This site on the HsdS protein asks a binder to cover aromatic and aliphatic side chains, spread over helices and loops, while finding partners for the tyrosine hydroxyls, charges and backbone groups among them. The binder is an antibody Fv. All structures and binding outcomes here come from computational prediction, not measurement.

Target sequence: MSEWQTFCLKDLGKIVGGATPPTNNPKNYGNKIAWITPKDLSTLQGRYIKKGSRSISRLGFKSCSCALLPKHAILFSSRAPIGYVAIAKKRLCTNQGFKSIIPNKKIYFEFLYYLLKYHKDNISNIGGGTTFKKFQGLL

Starting design: VH: EVKLVESGEGLVKPGGSLKLSCAASGFDYLVLLMSWVRQTPEKRLDWVAYIKTSDMSKYYADTVKGRFTISRDNARNTLYLQMSSLKSEDTAMYYCTRRIYTPKTGLREVWGTGTTVTVSS VL: DIVMTQSQKFMSTSVGDRVSVTCKASQNVNKYVAWYQQKSGQSPKVVIYSASTRQSGVPDRFTGSGSGTDFTLTISNVQSEDLAEYFCHQRYSSSRTFGGGTKLEIK

Numbering runs sequentially along each chain. At the start, heavy-chain L30 and L32 lie against target F111 and F135, heavy-chain D28 forms a salt bridge with target K117, and CDR-H2 runs beside target Y108.

## Step 1: heavy-chain D55G

It would seem that heavy-chain D55G leaves predicted affinity far lower than in the starting design. This CDR-H2 aspartate only grazes target K106 and Y108, and the glycine variant cannot be placed reliably on the target. Such light contacts do not explain the loss; glycine may make the loop too flexible.

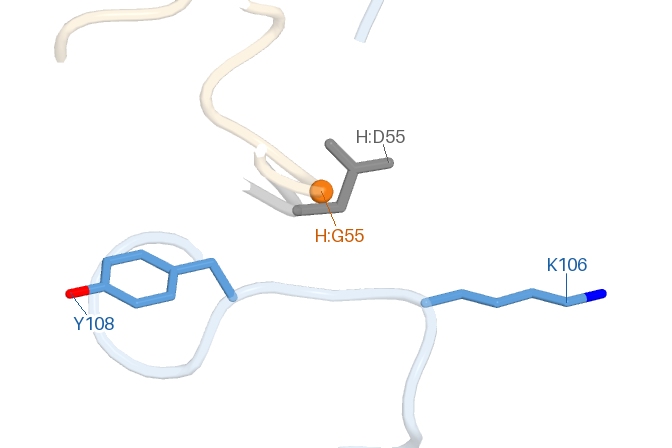
Heavy-chain D55G near target K106 and Y108, with the old side chain in gray, the new in orange and target residues in blue. Here and below, any dashes link polar atoms that lie close in one sampled model; the text goes by what most predictions agree on, which may be fewer bonds.

## Step 2: heavy-chain R99Y

Introduced into the starting design, heavy-chain R99Y is a predicted setback for binding. The CDR-H3 arginine hydrogen-bonds to the backbone of target L139, whereas tyrosine merely brushes target L138. Heavy-chain L32 also loses its packing on target L139. A flexible, positively charged donor probably suits this end of the target chain better than a ring.

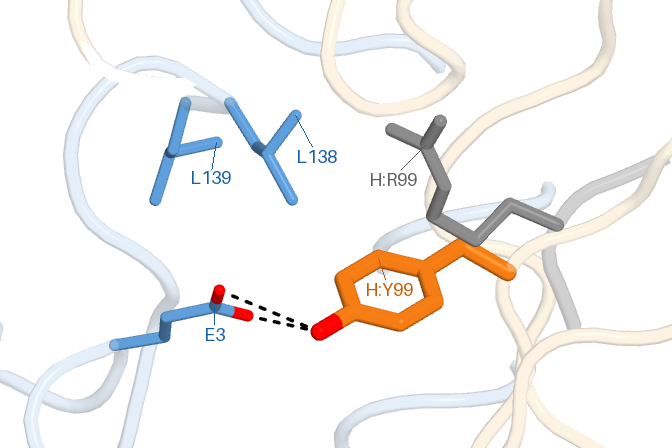
Heavy-chain R99Y with target E3, L138 and L139.

## Step 3: heavy-chain L30I

With heavy-chain L30I, the binder is expected to hold more loosely than the starting design. The CDR-H1 leucine nestles among target F111, Y114, Y118 and F135, while isoleucine yields no dependable binding arrangement. The side chains are equal in size, so the likely difficulty is branching next to the backbone.

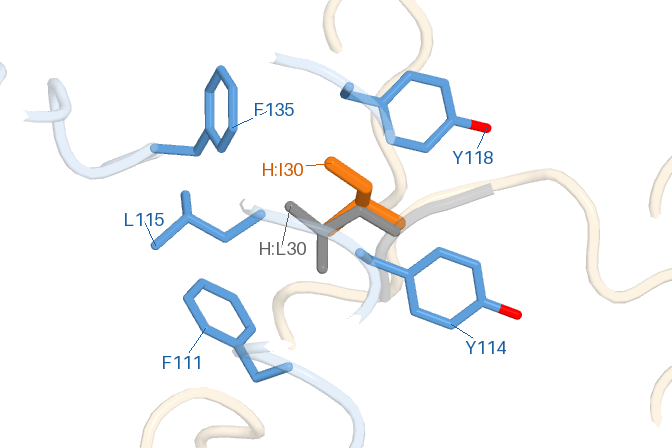
Heavy-chain L30I among target F111, Y114, Y118 and F135.

## Step 4: heavy-chain M56Y

Heavy-chain M56Y appears to leave computed affinity below that of the start. Either side chain at this CDR-H2 position rests on target Y108, but with tyrosine the binder shifts. Heavy-chain L32 comes away from target F111 and L139, and heavy-chain R72 loses its hydrogen bond to target Y108. Methionine's flexibility may permit a fit that the ring disturbs.

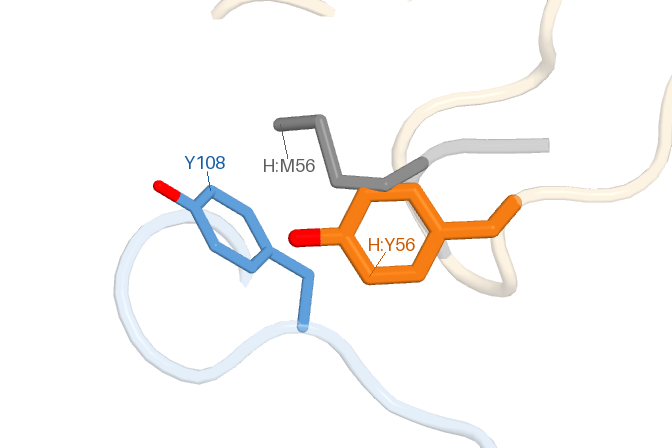
Heavy-chain M56Y beside target Y108.

## Step 5: heavy-chain L30V

In the starting design, heavy-chain L30V is a large setback for modelled binding. Leucine's packing against target F111, Y114, Y118 and F135 gives way to an uncertain placement of the binder. Valine branches as isoleucine does and is also shorter, which suggests that this aromatic cluster rewards both shape and reach.

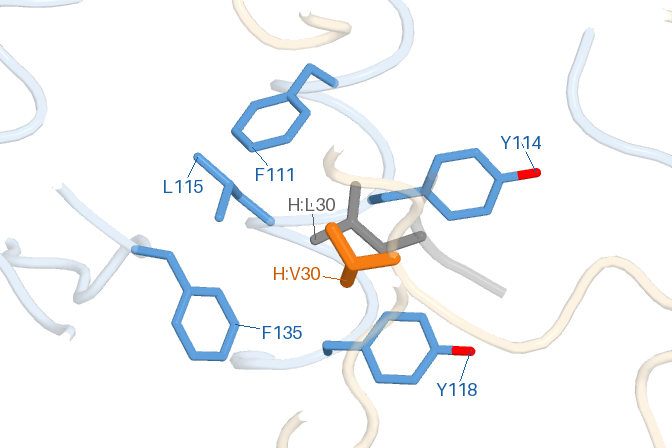
Heavy-chain L30V among target F111, Y114, Y118 and F135.

## Step 6: heavy-chain L107Y

With heavy-chain L107Y, the binder is predicted to be tighter than the start, and the mutation is carried forward. Like leucine, the CDR-H3 tyrosine lies against target L138. Light-chain Y49 now joins it there, although heavy-chain L32 loses contact with target L139. The broader ring may help enclose the target's hydrophobic tail.

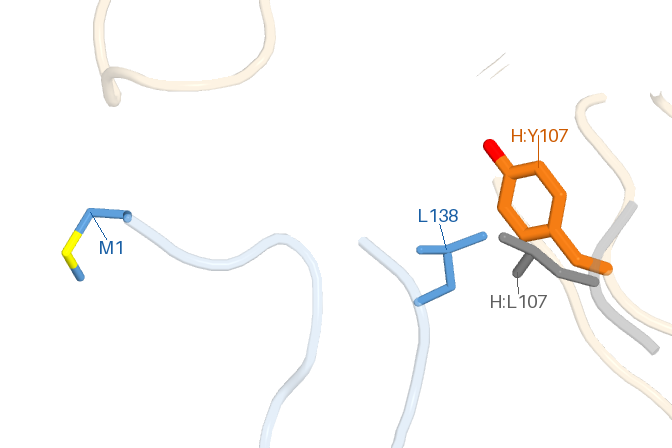
Heavy-chain L107Y with target M1 and L138.

## Step 7: light-chain S50F

It would seem that light-chain S50F leaves predicted affinity lower than in the best design so far. This CDR-L2 position trades a hydrogen bond to target E3 for packing against it. Heavy-chain D28 gains a backbone hydrogen bond to target Y118, while heavy-chain Y101 loses its packing there. In this arrangement, a nonpolar ring is plausibly a poor neighbour for the carboxylate.

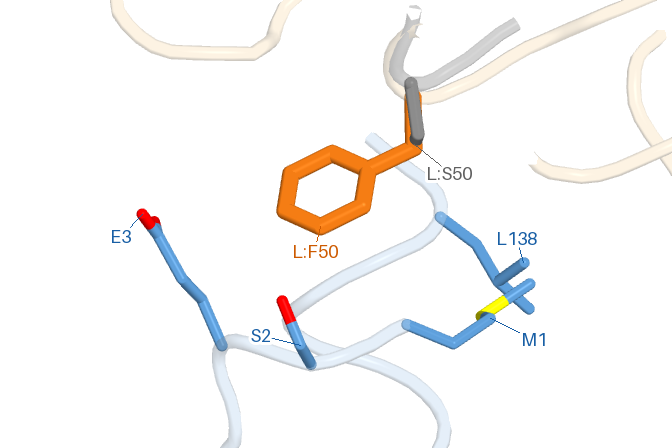
Light-chain S50F with target M1, S2, E3 and L138.

## Step 8: heavy-chain T53G

Introduced into the best design so far, heavy-chain T53G improves computed binding and is kept. Both threonine and glycine at this CDR-H2 position only skim target Y108 and F111. Elsewhere, heavy-chain L30 leaves target Y118, light-chain Y49 leaves target L138, and heavy-chain R99 loses its hydrogen bond to target L139. The contacts do not explain the gain; glycine may relieve strain in the loop.

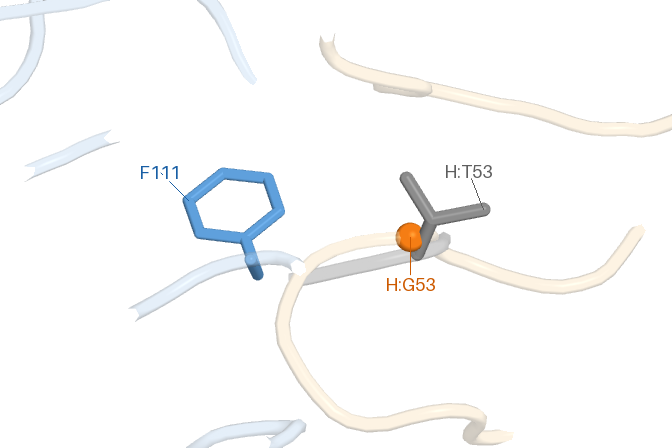
Heavy-chain T53G near target F111.

## Step 9: heavy-chain S54F + light-chain S50F

With heavy-chain S54F + light-chain S50F, the binder is expected to be tighter than the best design so far, and both mutations are carried forward. Heavy-chain F54 keeps serine's backbone-to-backbone hydrogen bond with target Y108 and its contact with target F111, and also reaches target F7 and I107. Light-chain position 50 exchanges a hydrogen bond, by now to target S2, for packing on target Q136. Heavy-chain R99 regains its bond to the backbone of target L139.

Filling the hydrophobic patch around target F7 is an attractive explanation, since light-chain S50F alone fares worse in step 7. However, the background and that ring's partner differ here, so neither mutation can take sole credit.

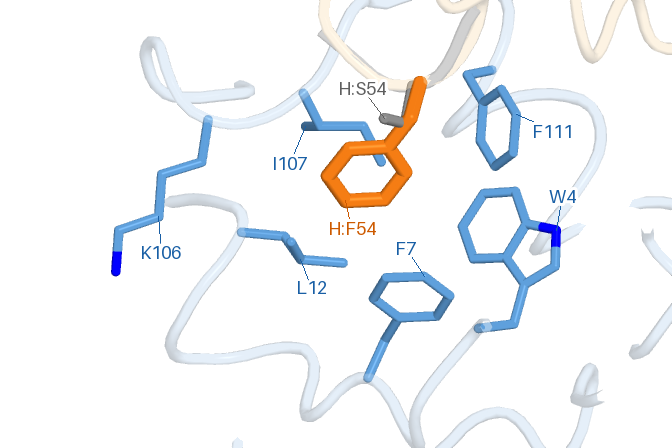
Heavy-chain S54F with target F7, L12, I107 and F111.

## Step 10: light-chain Y32R

Light-chain Y32R appears to leave modelled affinity about where it was, and is not kept. The CDR-L1 tyrosine leans on target L139, whereas arginine finds no lasting partner. That packing therefore seems to contribute little.

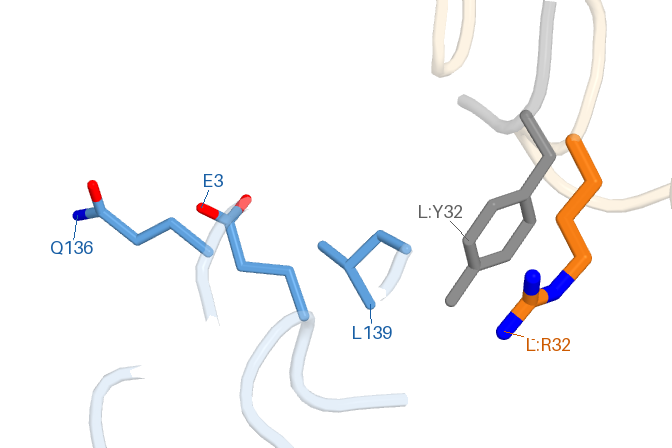
Light-chain Y32R with target E3, Q136 and L139.

## Step 11: heavy-chain Y101S

In the best design so far, heavy-chain Y101S is a predicted setback for binding and is dropped. The CDR-H3 tyrosine presses against target Y118, which serine hardly reaches. New contacts of heavy-chain L30 with target Y118 and heavy-chain F54 with target L12 do not compensate, suggesting that the contact between the rings matters.

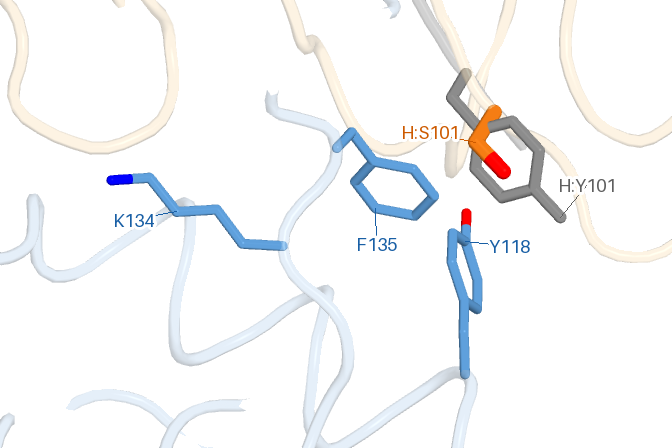
Heavy-chain Y101S with target Y118, K134 and F135.

## Step 12: heavy-chain T102S + light-chain S94T

With heavy-chain T102S + light-chain S94T, computed binding is on par with the best design so far, and neither mutation is kept. The CDR-H3 residue grazes target Y118 before and after, and the CDR-L3 residue has no persistent target contact in either form. A methyl group more or less probably matters little at these margins.

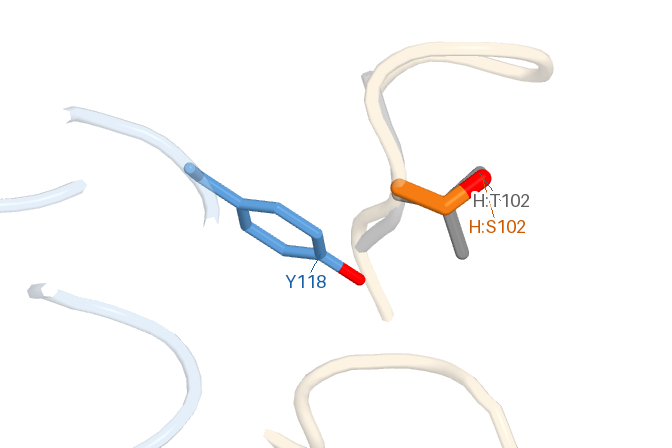
Heavy-chain T102S near target Y118.

## Step 13: light-chain Y92S

It would seem that light-chain Y92S leaves predicted affinity roughly unchanged, so tyrosine stays. This CDR-L3 ring only brushes target M1, and serine makes no consistent contact, so there is apparently little to lose.

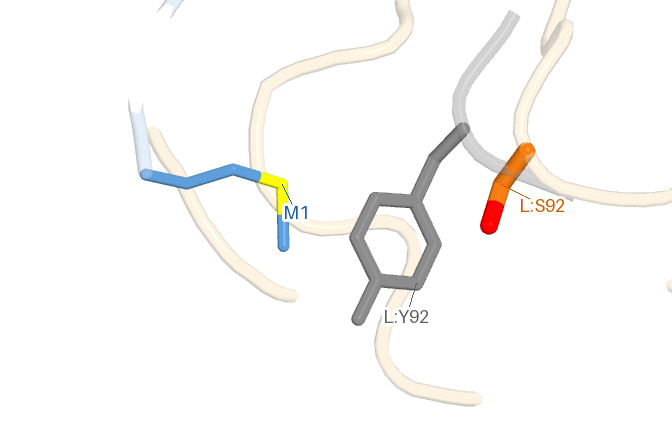
Light-chain Y92S near target M1.

## Step 14: light-chain S94T

Introduced alone, light-chain S94T is a neutral change for modelled binding and is not kept. Neither serine nor threonine engages the target steadily. Together with step 12, this suggests that heavy-chain T102S is also close to neutral.

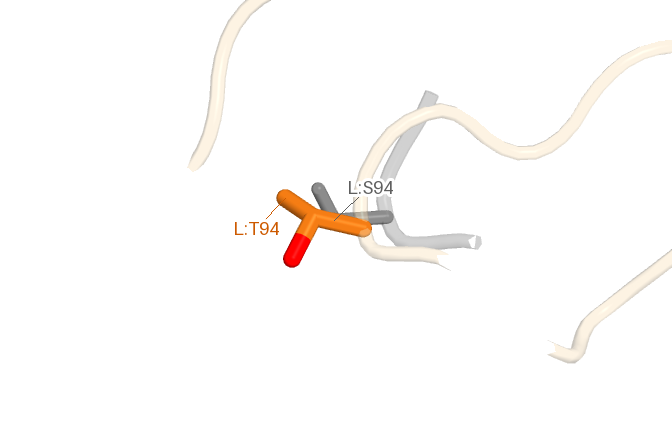
Light-chain S94T, with no target residue near enough to be drawn.

## Step 15: heavy-chain Y107Q + light-chain Y32H

With heavy-chain Y107Q + light-chain Y32H, the binder is expected to hold about as well as the best design so far, which stays unchanged. Glutamine gives up tyrosine's packing on target L138, while histidine moves the light-chain contact from target L139 to Q136. Heavy-chain F27 also loses its backbone hydrogen bonds to target R47 and Y114. The lost contacts may be dispensable, or the new one may offset them.

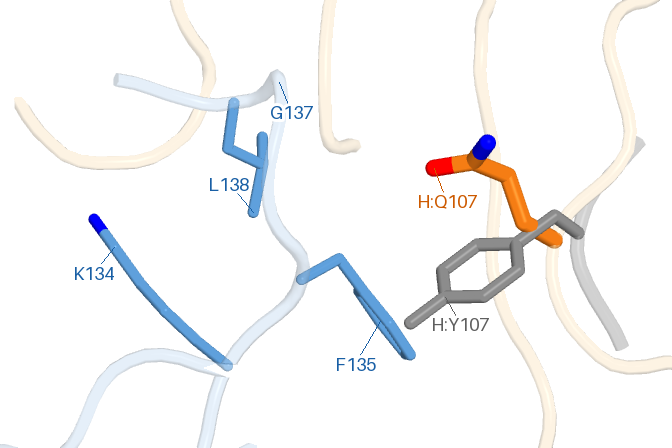
Heavy-chain Y107Q with target K134, F135, G137 and L138.

## Step 16: heavy-chain F54N + Y107G

Heavy-chain F54N + Y107G appears to leave computed affinity lower, and neither mutation is kept. Asparagine retains the backbone bond with target Y108 and the contact with target F111, but loses target F7 and I107. Glycine scarcely meets target L138, where tyrosine packs, and light-chain R91 gains a hydrogen bond to the backbone of target G137. Reduced hydrophobic contact is a likely cause, though the mutations' effects cannot be separated.

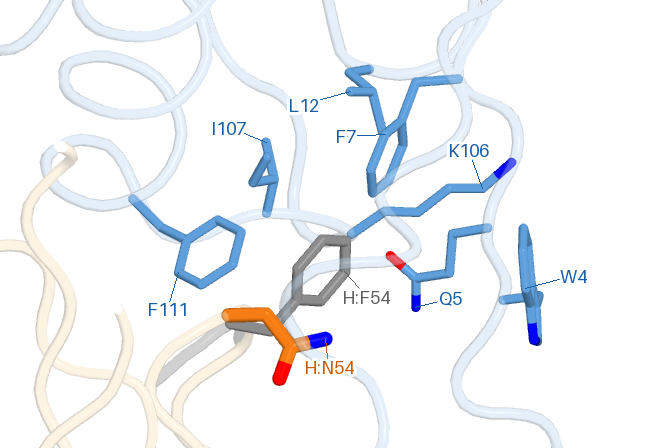
Heavy-chain F54N with target F7, L12, I107 and F111.

## The best design and what the target favors

The best design carries heavy-chain T53G + S54F + L107Y and light-chain S50F, and is predicted to bind far better than the start, with a confidently modelled interface.

Final sequence: VH: EVKLVESGEGLVKPGGSLKLSCAASGFDYLVLLMSWVRQTPEKRLDWVAYIKGFDMSKYYADTVKGRFTISRDNARNTLYLQMSSLKSEDTAMYYCTRRIYTPKTGYREVWGTGTTVTVSS VL: DIVMTQSQKFMSTSVGDRVSVTCKASQNVNKYVAWYQQKSGQSPKVVIYFASTRQSGVPDRFTGSGSGTDFTLTISNVQSEDLAEYFCHQRYSSSRTFGGGTKLEIK

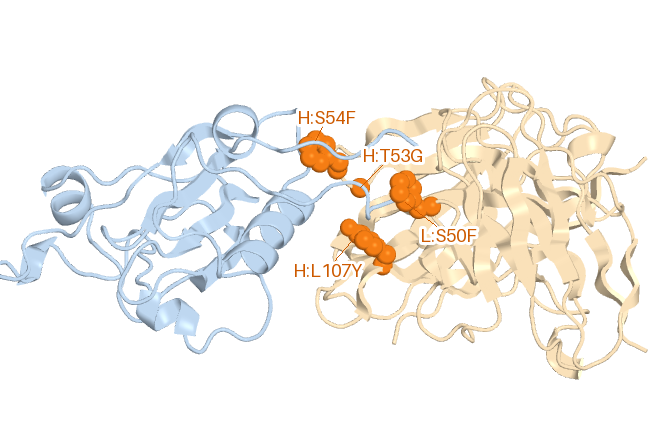
The whole final complex, with the target in pale blue, the binder in pale orange and side chains that differ from the start as orange spheres.

The predictions favor a heavy-chain surface that covers target Y108, F111, Y114 and Y118. On the heavy chain, that means leucine at 30 in the aromatic cluster, flexible methionine at 56 against target Y108, tyrosine at 101 against target Y118, and glycine at 53. Heavy-chain F54, reaching target F7 and I107, is favored together with light-chain F50. Tyrosine is preferred to leucine at heavy-chain 107, although glutamine is tolerated alongside light-chain H32.

Polar contacts frame this packing, with arginine favored at heavy-chain 99 for the backbone of target L139. Heavy-chain D28, R72 and N74 pair with target K117, Y108 and E110 respectively, but no step tests them. Light-chain 32, 92 and 94 and heavy-chain 102 accept the substitutions tried. The predictions argue against isoleucine or valine at heavy-chain 30, glycine at heavy-chain 55, tyrosine at heavy-chain 56 or 99, serine at heavy-chain 101, and removing the rings at heavy-chain 54 and 107 together.